Mutational analysis of an antibody Fv designed against a RelE/ParE family toxin

The target is a type II toxin-antitoxin system RelE/ParE family toxin from Embleya hyalina.

Target sequence: MSYAVAYAPAAEVELRRLGPDPLRAFERGMGVLARDPYGHGSGPARAGYEDCRDATVADVVIRYEVSKSVLRVTVVRATPSPF

Starting Fv, numbered sequentially along each chain: VH: EVQLQESGPSLVKPSQTLSLTCSVTGDSVTKMLVSWIRKFPGNKLEYMGYITNGGITYYHPSLKSRISITRDTSKNQYYLQLNSVTTEDTATYYCASSKSHVWGAGTTVTVSS VL: DIVLTQSPATLSVTPGDSVSLSCRASQSVSNNLHWYQQKSHESPRLLIKYASKLLSGIPSRFSGSGSGTDFTLSINSVETEDFGMYFCQQNSLDTVTFGGGTKLEIK

Predicted complex (target, then binder):
Amino acid sequence: MSYAVAYAPAAEVELRRLGPDPLRAFERGMGVLARDPYGHGSGPARAGYEDCRDATVADVVIRYEVSKSVLRVTVVRATPSPF
Amino acid sequence: EVQLQESGPSLVKPSQTLSLTCSVTGDSVTKMLVSWIRKFPGNKLEYMGYITNGGITYYHPSLKSRISITRDTSKNQYYLQLNSVTTEDTATYYCASSKSHVWGAGTTVTVSS
Amino acid sequence: DIVLTQSPATLSVTPGDSVSLSCRASQSVSNNLHWYQQKSHESPRLLIKYASKLLSGIPSRFSGSGSGTDFTLSINSVETEDFGMYFCQQNSLDTVTFGGGTKLEIK
Repeated sequence: MSYAVAYAPAAEVELRRLGPDPLRAFERGMGVLARDPYGHGSGPARAGYEDCRDATVADVVIRYEVSKSVLRVTVVRATPSPF
Repeated sequence: EVQLQESGPSLVKPSQTLSLTCSVTGDSVTKMLVSWIRKFPGNKLEYMGYITNGGITYYHPSLKSRISITRDTSKNQYYLQLNSVTTEDTATYYCASSKSHVWGAGTTVTVSS
Repeated sequence: DIVLTQSPATLSVTPGDSVSLSCRASQSVSNNLHWYQQKSHESPRLLIKYASKLLSGIPSRFSGSGSGTDFTLSINSVETEDFGMYFCQQNSLDTVTFGGGTKLEIK
């Protein structure tokens, strides 16, 4: 029903630096993304690579990979958004 | 509402360090980040970098060797230092809040002998 | 490094005309493209965030469209207060950059 969320080591390091309030908001937003990883507000990181995606979740810009066969979203990069 | 105000010298000599202060007031002070942006003569904008409330910094790669962005949370002040300035650093410098999308009025800095 | 190319550099119009301003990214920025207005002697003002989301207080004659690499800011029935510079801005994982701007001026 919903995709499982995993984090690459680089993304874990970046996310641990956010602090508790931004991290909690980010985790809630990832729950929403995991229900529809191709939804509005996301798009391919490069043309023709539809399973490698960029999005902004709770003021954090992320790059993530969708593994449809195992229902997994893997966040590979995360960085605070100036917006 | 959130207000931002830049302050610092209007004239700096080449090779010196440019130091600016951004003072932030208002109940809606952002908890994500404060940005520094500059506008060159000729109306070109450059995003210089940011600092988050938790102290994470980002610097534009072209400035990374010369720039430092810091803050004092007790004073709601944010600081820009740019080392080894040249005349090419002459610009209007702005600070901006991410959450409220409010910019300061800007402060013009001229780098000249 | 993501380059934003705005065209045209200058757009001369009569009040009442409708116009479109282009911003093209050298690689996909998804919807992380934002539009600013800067009038003479003023700070930039955010008009549209995330390609198409109009900020509160901005007149409805402004709209934005696009995703990926090609983005458009549209102004229906330009008013005299709309003349000035328009910039696009992207925020990616690695950089934040601005386009070179489009000057909207009276014909």

Every structure and binding outcome described here is computed, not measured.

Round 1 combines light-chain S28G and N91G. S28 grazes target P44 and A45, while N91 hydrogen-bonds to target S81 and packs against P82. Predicted binding is essentially unchanged, and the starting design remains the reference. Neither glycine holds a steady contact, and light-chain S30 and N32 lose their hydrogen bonds to the target. The contacts do not explain why these losses are tolerated.

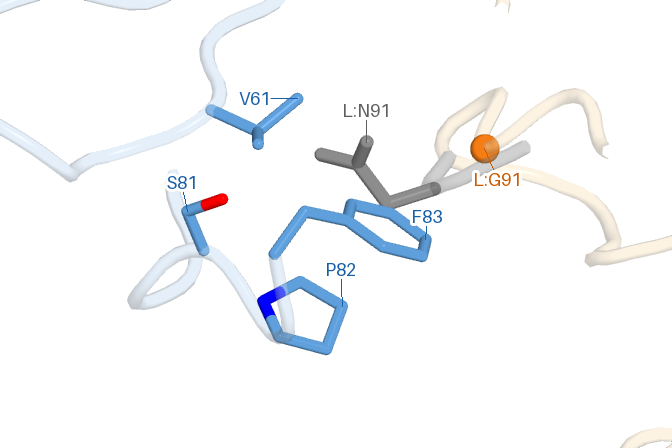
Light-chain N91G near target V61, S81, P82 and F83, with the old side chain gray, the new one orange and target residues blue. The close-ups each come from a single predicted structure, whose polar contacts are dashed; the discussion ignores those that don't recur across predictions.

Round 2 tests light-chain S30A in CDR-L1, where the serine hydrogen-bonds to the backbone of target G43. The variant is level with the reference by the score and is not kept. Alanine rests against target S42 and D54, which may offset the missing bond, while light-chain L46 loses contact with target F83.

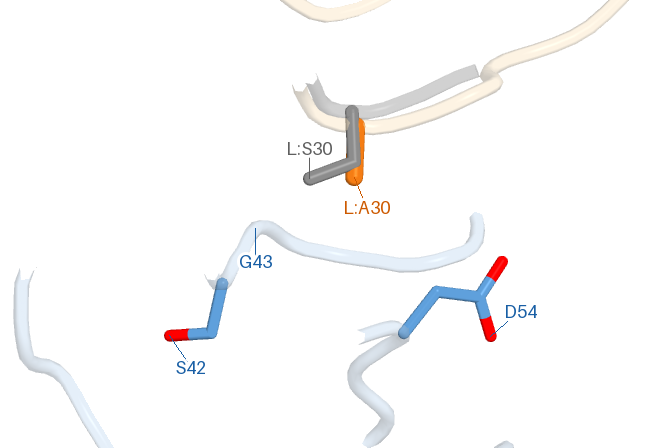
Light-chain S30A with target S42, G43 and D54.

In round 3, light-chain S30D replaces the same G43-bonded serine with an acid. The variant is predicted to bind worse. It cannot be placed reliably on the target, so its contacts are unknown, but repulsion from nearby target D54 is plausible.

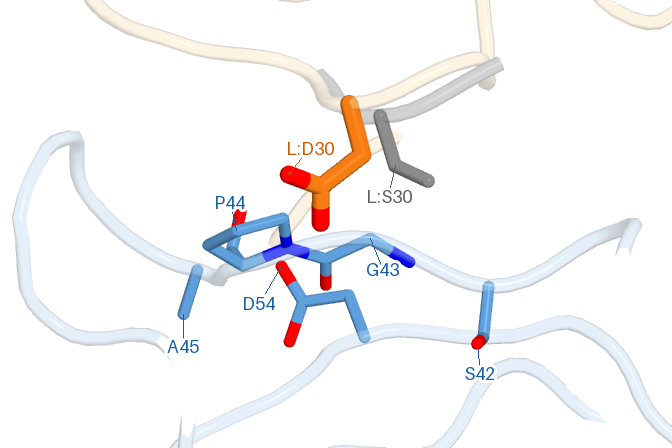
Light-chain S30D, laid onto the reference pose, with target S42 to A45 and D54.

Round 4 introduces heavy-chain Y50E in CDR-H2. The tyrosine lies against target P80 and hydrogen-bonds to its backbone. Predicted binding is reduced, and no dependable pose emerges. A charged glutamate cannot donate a hydrogen bond to the proline carbonyl, which may account for the result.

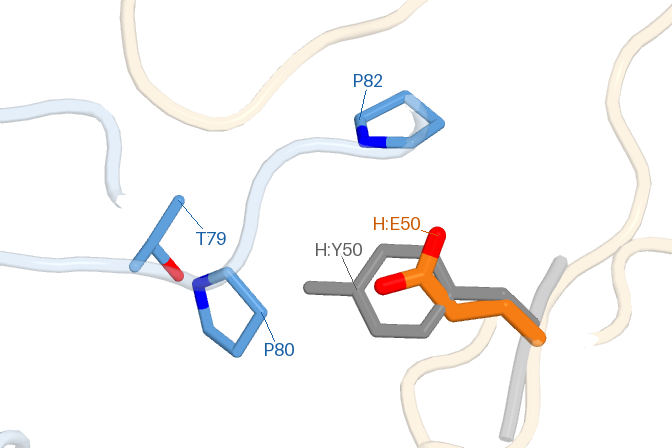
Heavy-chain Y50E, laid onto the reference pose, with target T79, P80 and P82.

Round 5 makes light-chain S28L, replacing the CDR-L1 serine that only brushes target P44 and A45. The modelled interface improves greatly, and this variant becomes the reference. Leucine packs against target A45, R46 and A47. Its larger nonpolar surface probably covers a loop that serine hardly reaches, outweighing the loss of the bond between light-chain S30 and target G43.

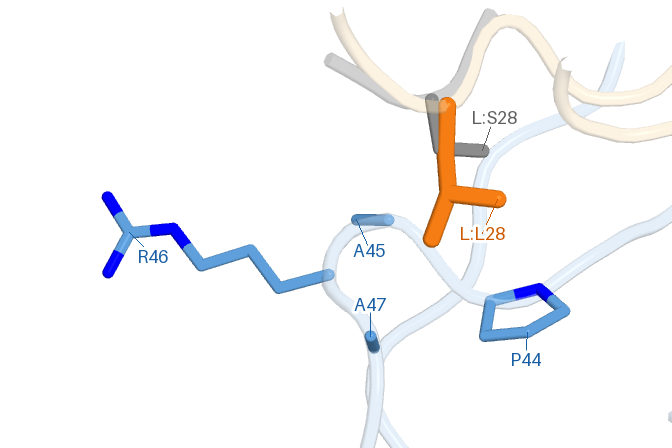
Light-chain S28L with the target loop from P44 to A47.

Round 6 tests light-chain D94S in CDR-L3, where the aspartate forms a salt bridge with target R77. This variant is inferior by the score. Serine makes only a glancing contact with target T79, and the missing charge pair is the likely cost.

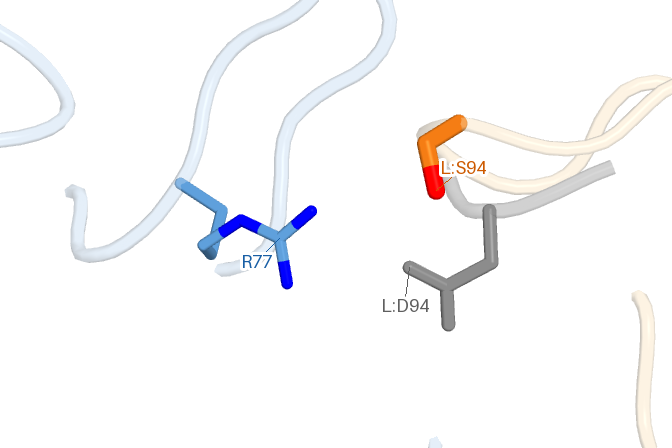
Light-chain D94S with target R77.

Round 7 pairs heavy-chain Y50R with light-chain N91V. In the reference, Y50 bonds to the target P80 backbone and touches P82, while N91 bonds to target S81 and touches P82 and F83. The pair is predicted to bind far better, and both mutations enter the reference. Arginine preserves the tyrosine's contacts and adds a hydrogen bond to target T79, and valine offers P82 and F83 a purely nonpolar surface.

The surroundings shift as well. Heavy-chain S35 bonds to the target P82 backbone and, with heavy-chain I37, packs against target F83. Light-chain H34 and Y36 release F83, and light-chain L28 leaves target A45. A better-seated target tail may underlie the gain, but neither mutation can be credited alone.

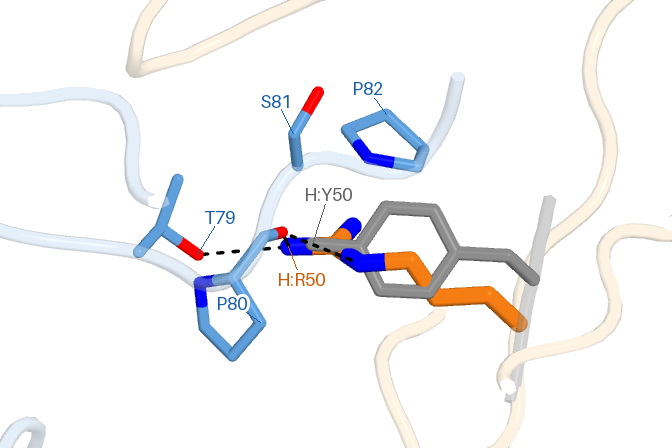
Heavy-chain Y50R with target T79, P80, S81 and P82.

Round 8 combines heavy-chain L33V, at a CDR-H1 leucine touching target P82, with light-chain D94Y, at the partner of target R77. Predicted binding is sharply reduced. Valine only skims S81 and P82, and tyrosine only skims R63 and R77. Heavy-chain Y58 also loses target E14, and light-chain V91 and V96 lose target F83 and P82, respectively. The broken salt bridge probably contributes, as in round 6, though the shorter valine may share responsibility.

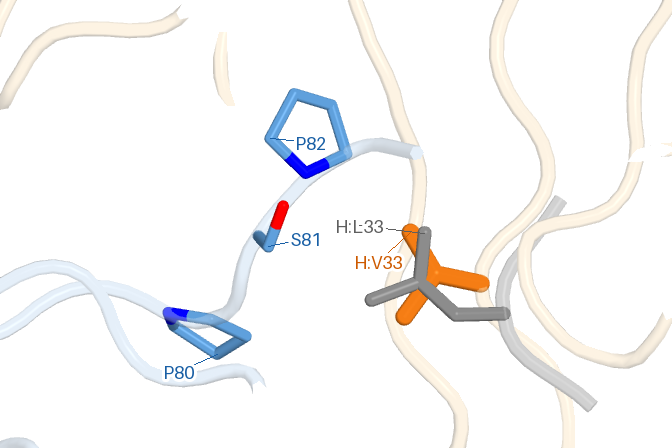
Heavy-chain L33V from round 8 with target P80, S81 and P82.

Round 9 joins heavy-chain L33V to light-chain V96L in CDR-L3. L33 contacts target P82, and V96 contacts both P82 and F83. The modelled interface deteriorates. Both new residues touch P82, but neither holds F83. Heavy-chain H101 gains contact with F83, while heavy-chain S35 and I37 lose the interactions acquired in round 7. The pocket appears sensitive to side-chain size, although the two effects cannot be separated.

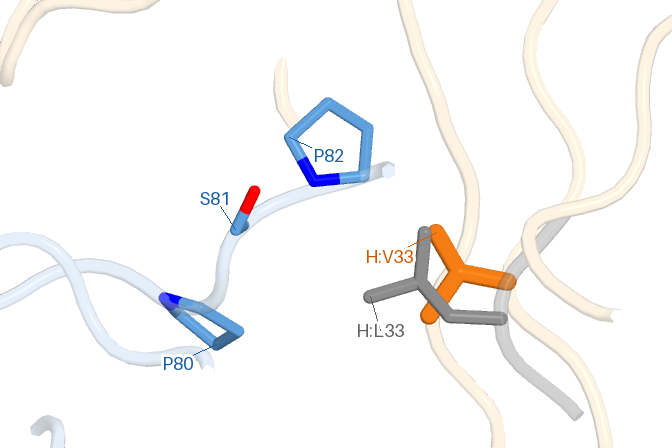
Heavy-chain L33V from round 9 with target P80, S81 and P82.

Round 10 applies the reversion light-chain L28S to a leucine now lying against target P44, R46 and A47. The revertant is predicted to bind worse. Serine retains only a faint contact with P44, and light-chain S30 regains its bond to target G43. Packing on this loop therefore seems worth more than that bond.

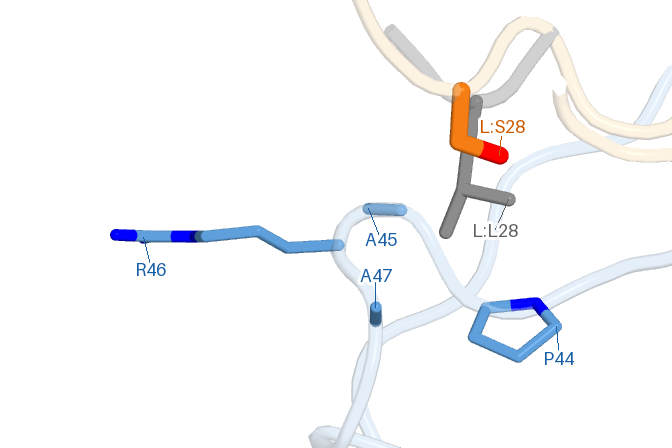
Light-chain L28S with target P44, A45, R46 and A47.

Round 11 revisits light-chain S30A, with the serine now only marginally in contact with target G43 and D54. The variant is superior by the score and becomes the reference. Alanine packs against D54, while heavy-chain T52 loses contact with target P80. Unlike in round 2, the serine has no hydrogen bond to give up, which may explain why the same mutation now helps.

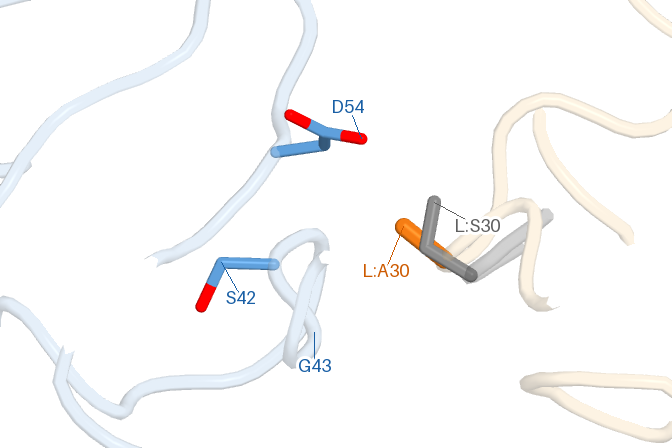
Light-chain S30A from round 11 with target S42, G43 and D54.

In round 12, light-chain L28Q replaces the leucine covering target P44, R46 and A47. Predicted binding is reduced. Glutamine keeps only R46, and light-chain A30 loses target D54. Because glutamine is not small, the result suggests that nonpolar character matters here as well as reach.

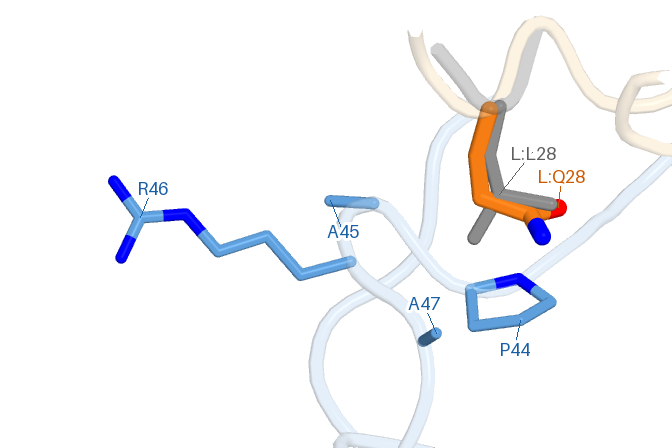
Light-chain L28Q with target P44, A45, R46 and A47.

Round 13 tests light-chain L93A, at a CDR-L3 leucine nestled among target V61, I62, R63, R77 and A78. The modelled interface deteriorates. Alanine makes only light contact with V61, R77 and T79, and is probably too short to fill this patch on the target strands.

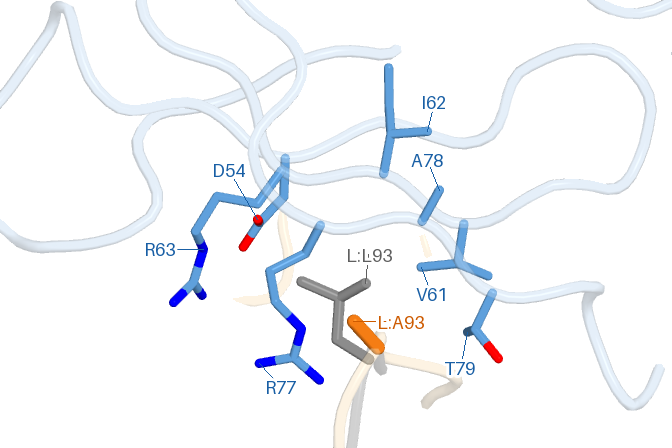
Light-chain L93A with target D54, V61 to R63 and R77 to T79.

Round 14 combines light-chain Q89Y and D94T. Q89 touches target F83, and D94 pairs with target R77. The double mutant is inferior by the score. Tyrosine still contacts F83, but threonine finds no stable partner. Light-chain F98 gains contact with F83 as heavy-chain W103 and light-chain V91 lose it. The absent salt bridge is again a likely cause, leaving the tyrosine's own effect unresolved.

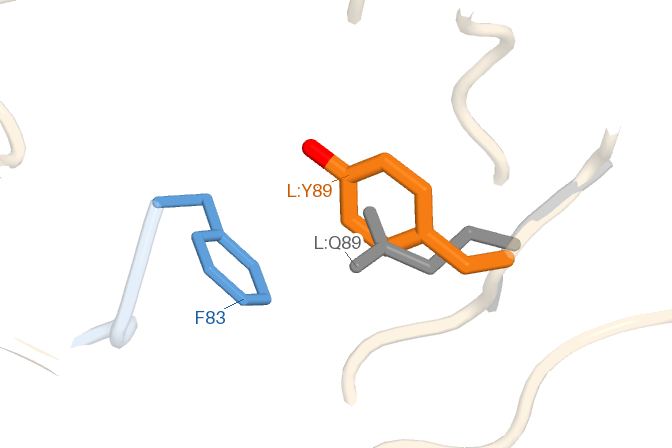
Light-chain Q89Y with target F83.

Round 15 makes heavy-chain N53G in CDR-H2, where the asparagine lies just within reach of target L18. Predicted binding is about the same, and the mutation is not retained. Glycine has no persistent contact, suggesting that this peripheral position contributes little.

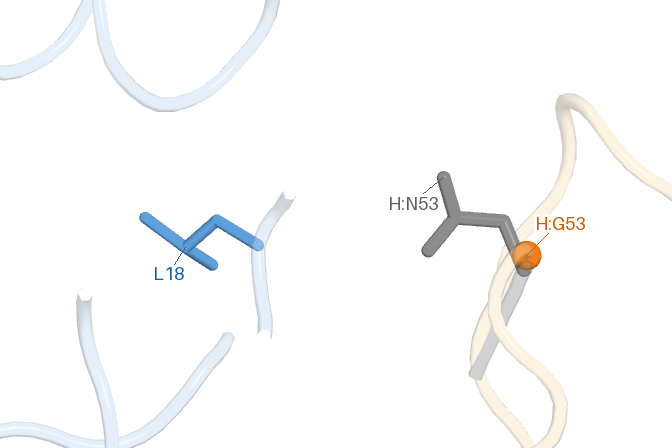
Heavy-chain N53G with target L18.

The best design is the reference from round 11, carrying heavy-chain Y50R and light-chain S28L, S30A and N91V. It is predicted to bind far better than the starting design, and its interface is modelled with confidence.

Final sequence: VH: EVQLQESGPSLVKPSQTLSLTCSVTGDSVTKMLVSWIRKFPGNKLEYMGRITNGGITYYHPSLKSRISITRDTSKNQYYLQLNSVTTEDTATYYCASSKSHVWGAGTTVTVSS VL: DIVLTQSPATLSVTPGDSVSLSCRASQLVANNLHWYQQKSHESPRLLIKYASKLLSGIPSRFSGSGSGTDFTLSINSVETEDFGMYFCQQVSLDTVTFGGGTKLEIK

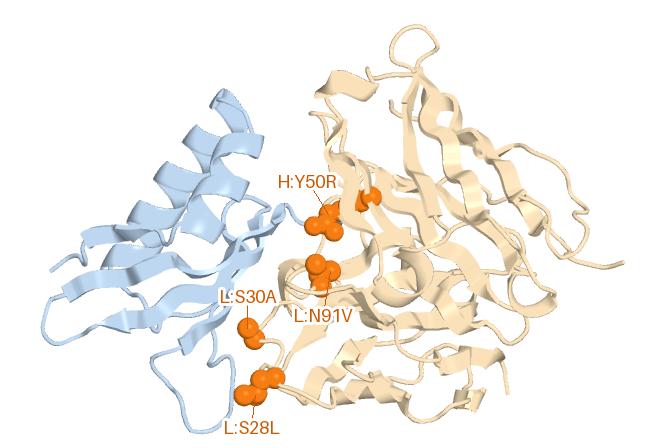
The final complex, with the target pale blue, the binder pale orange and side chains that differ from the start as orange spheres.

The predictions favor a binder that encloses the target's C-terminal P82 and F83 in a closely fitted, largely nonpolar pocket. Heavy-chain L33, I37, Y47 and W103 and light-chain Q89, V91 and V96 line it, and heavy-chain S35 bonds to the target backbone. At heavy-chain position 50, they favor a hydrogen-bond donor reaching target P80, with arginine, tested alongside light-chain V91, also engaging T79.

On the light chain, the predictions favor leucine at 28 against the target P44 to A47 loop, leucine at 93 against the strands around V61 and R77, and aspartate at 94 opposite R77. Alanine suits position 30 once the serine's hydrogen bond is gone. They disfavor acids at light-chain 30 and heavy-chain 50, polar residues at light-chain 28, truncation of light-chain L93 and loss of the charge at light-chain 94. Resizing the pocket residues also warrants caution, although that evidence comes only from paired mutations.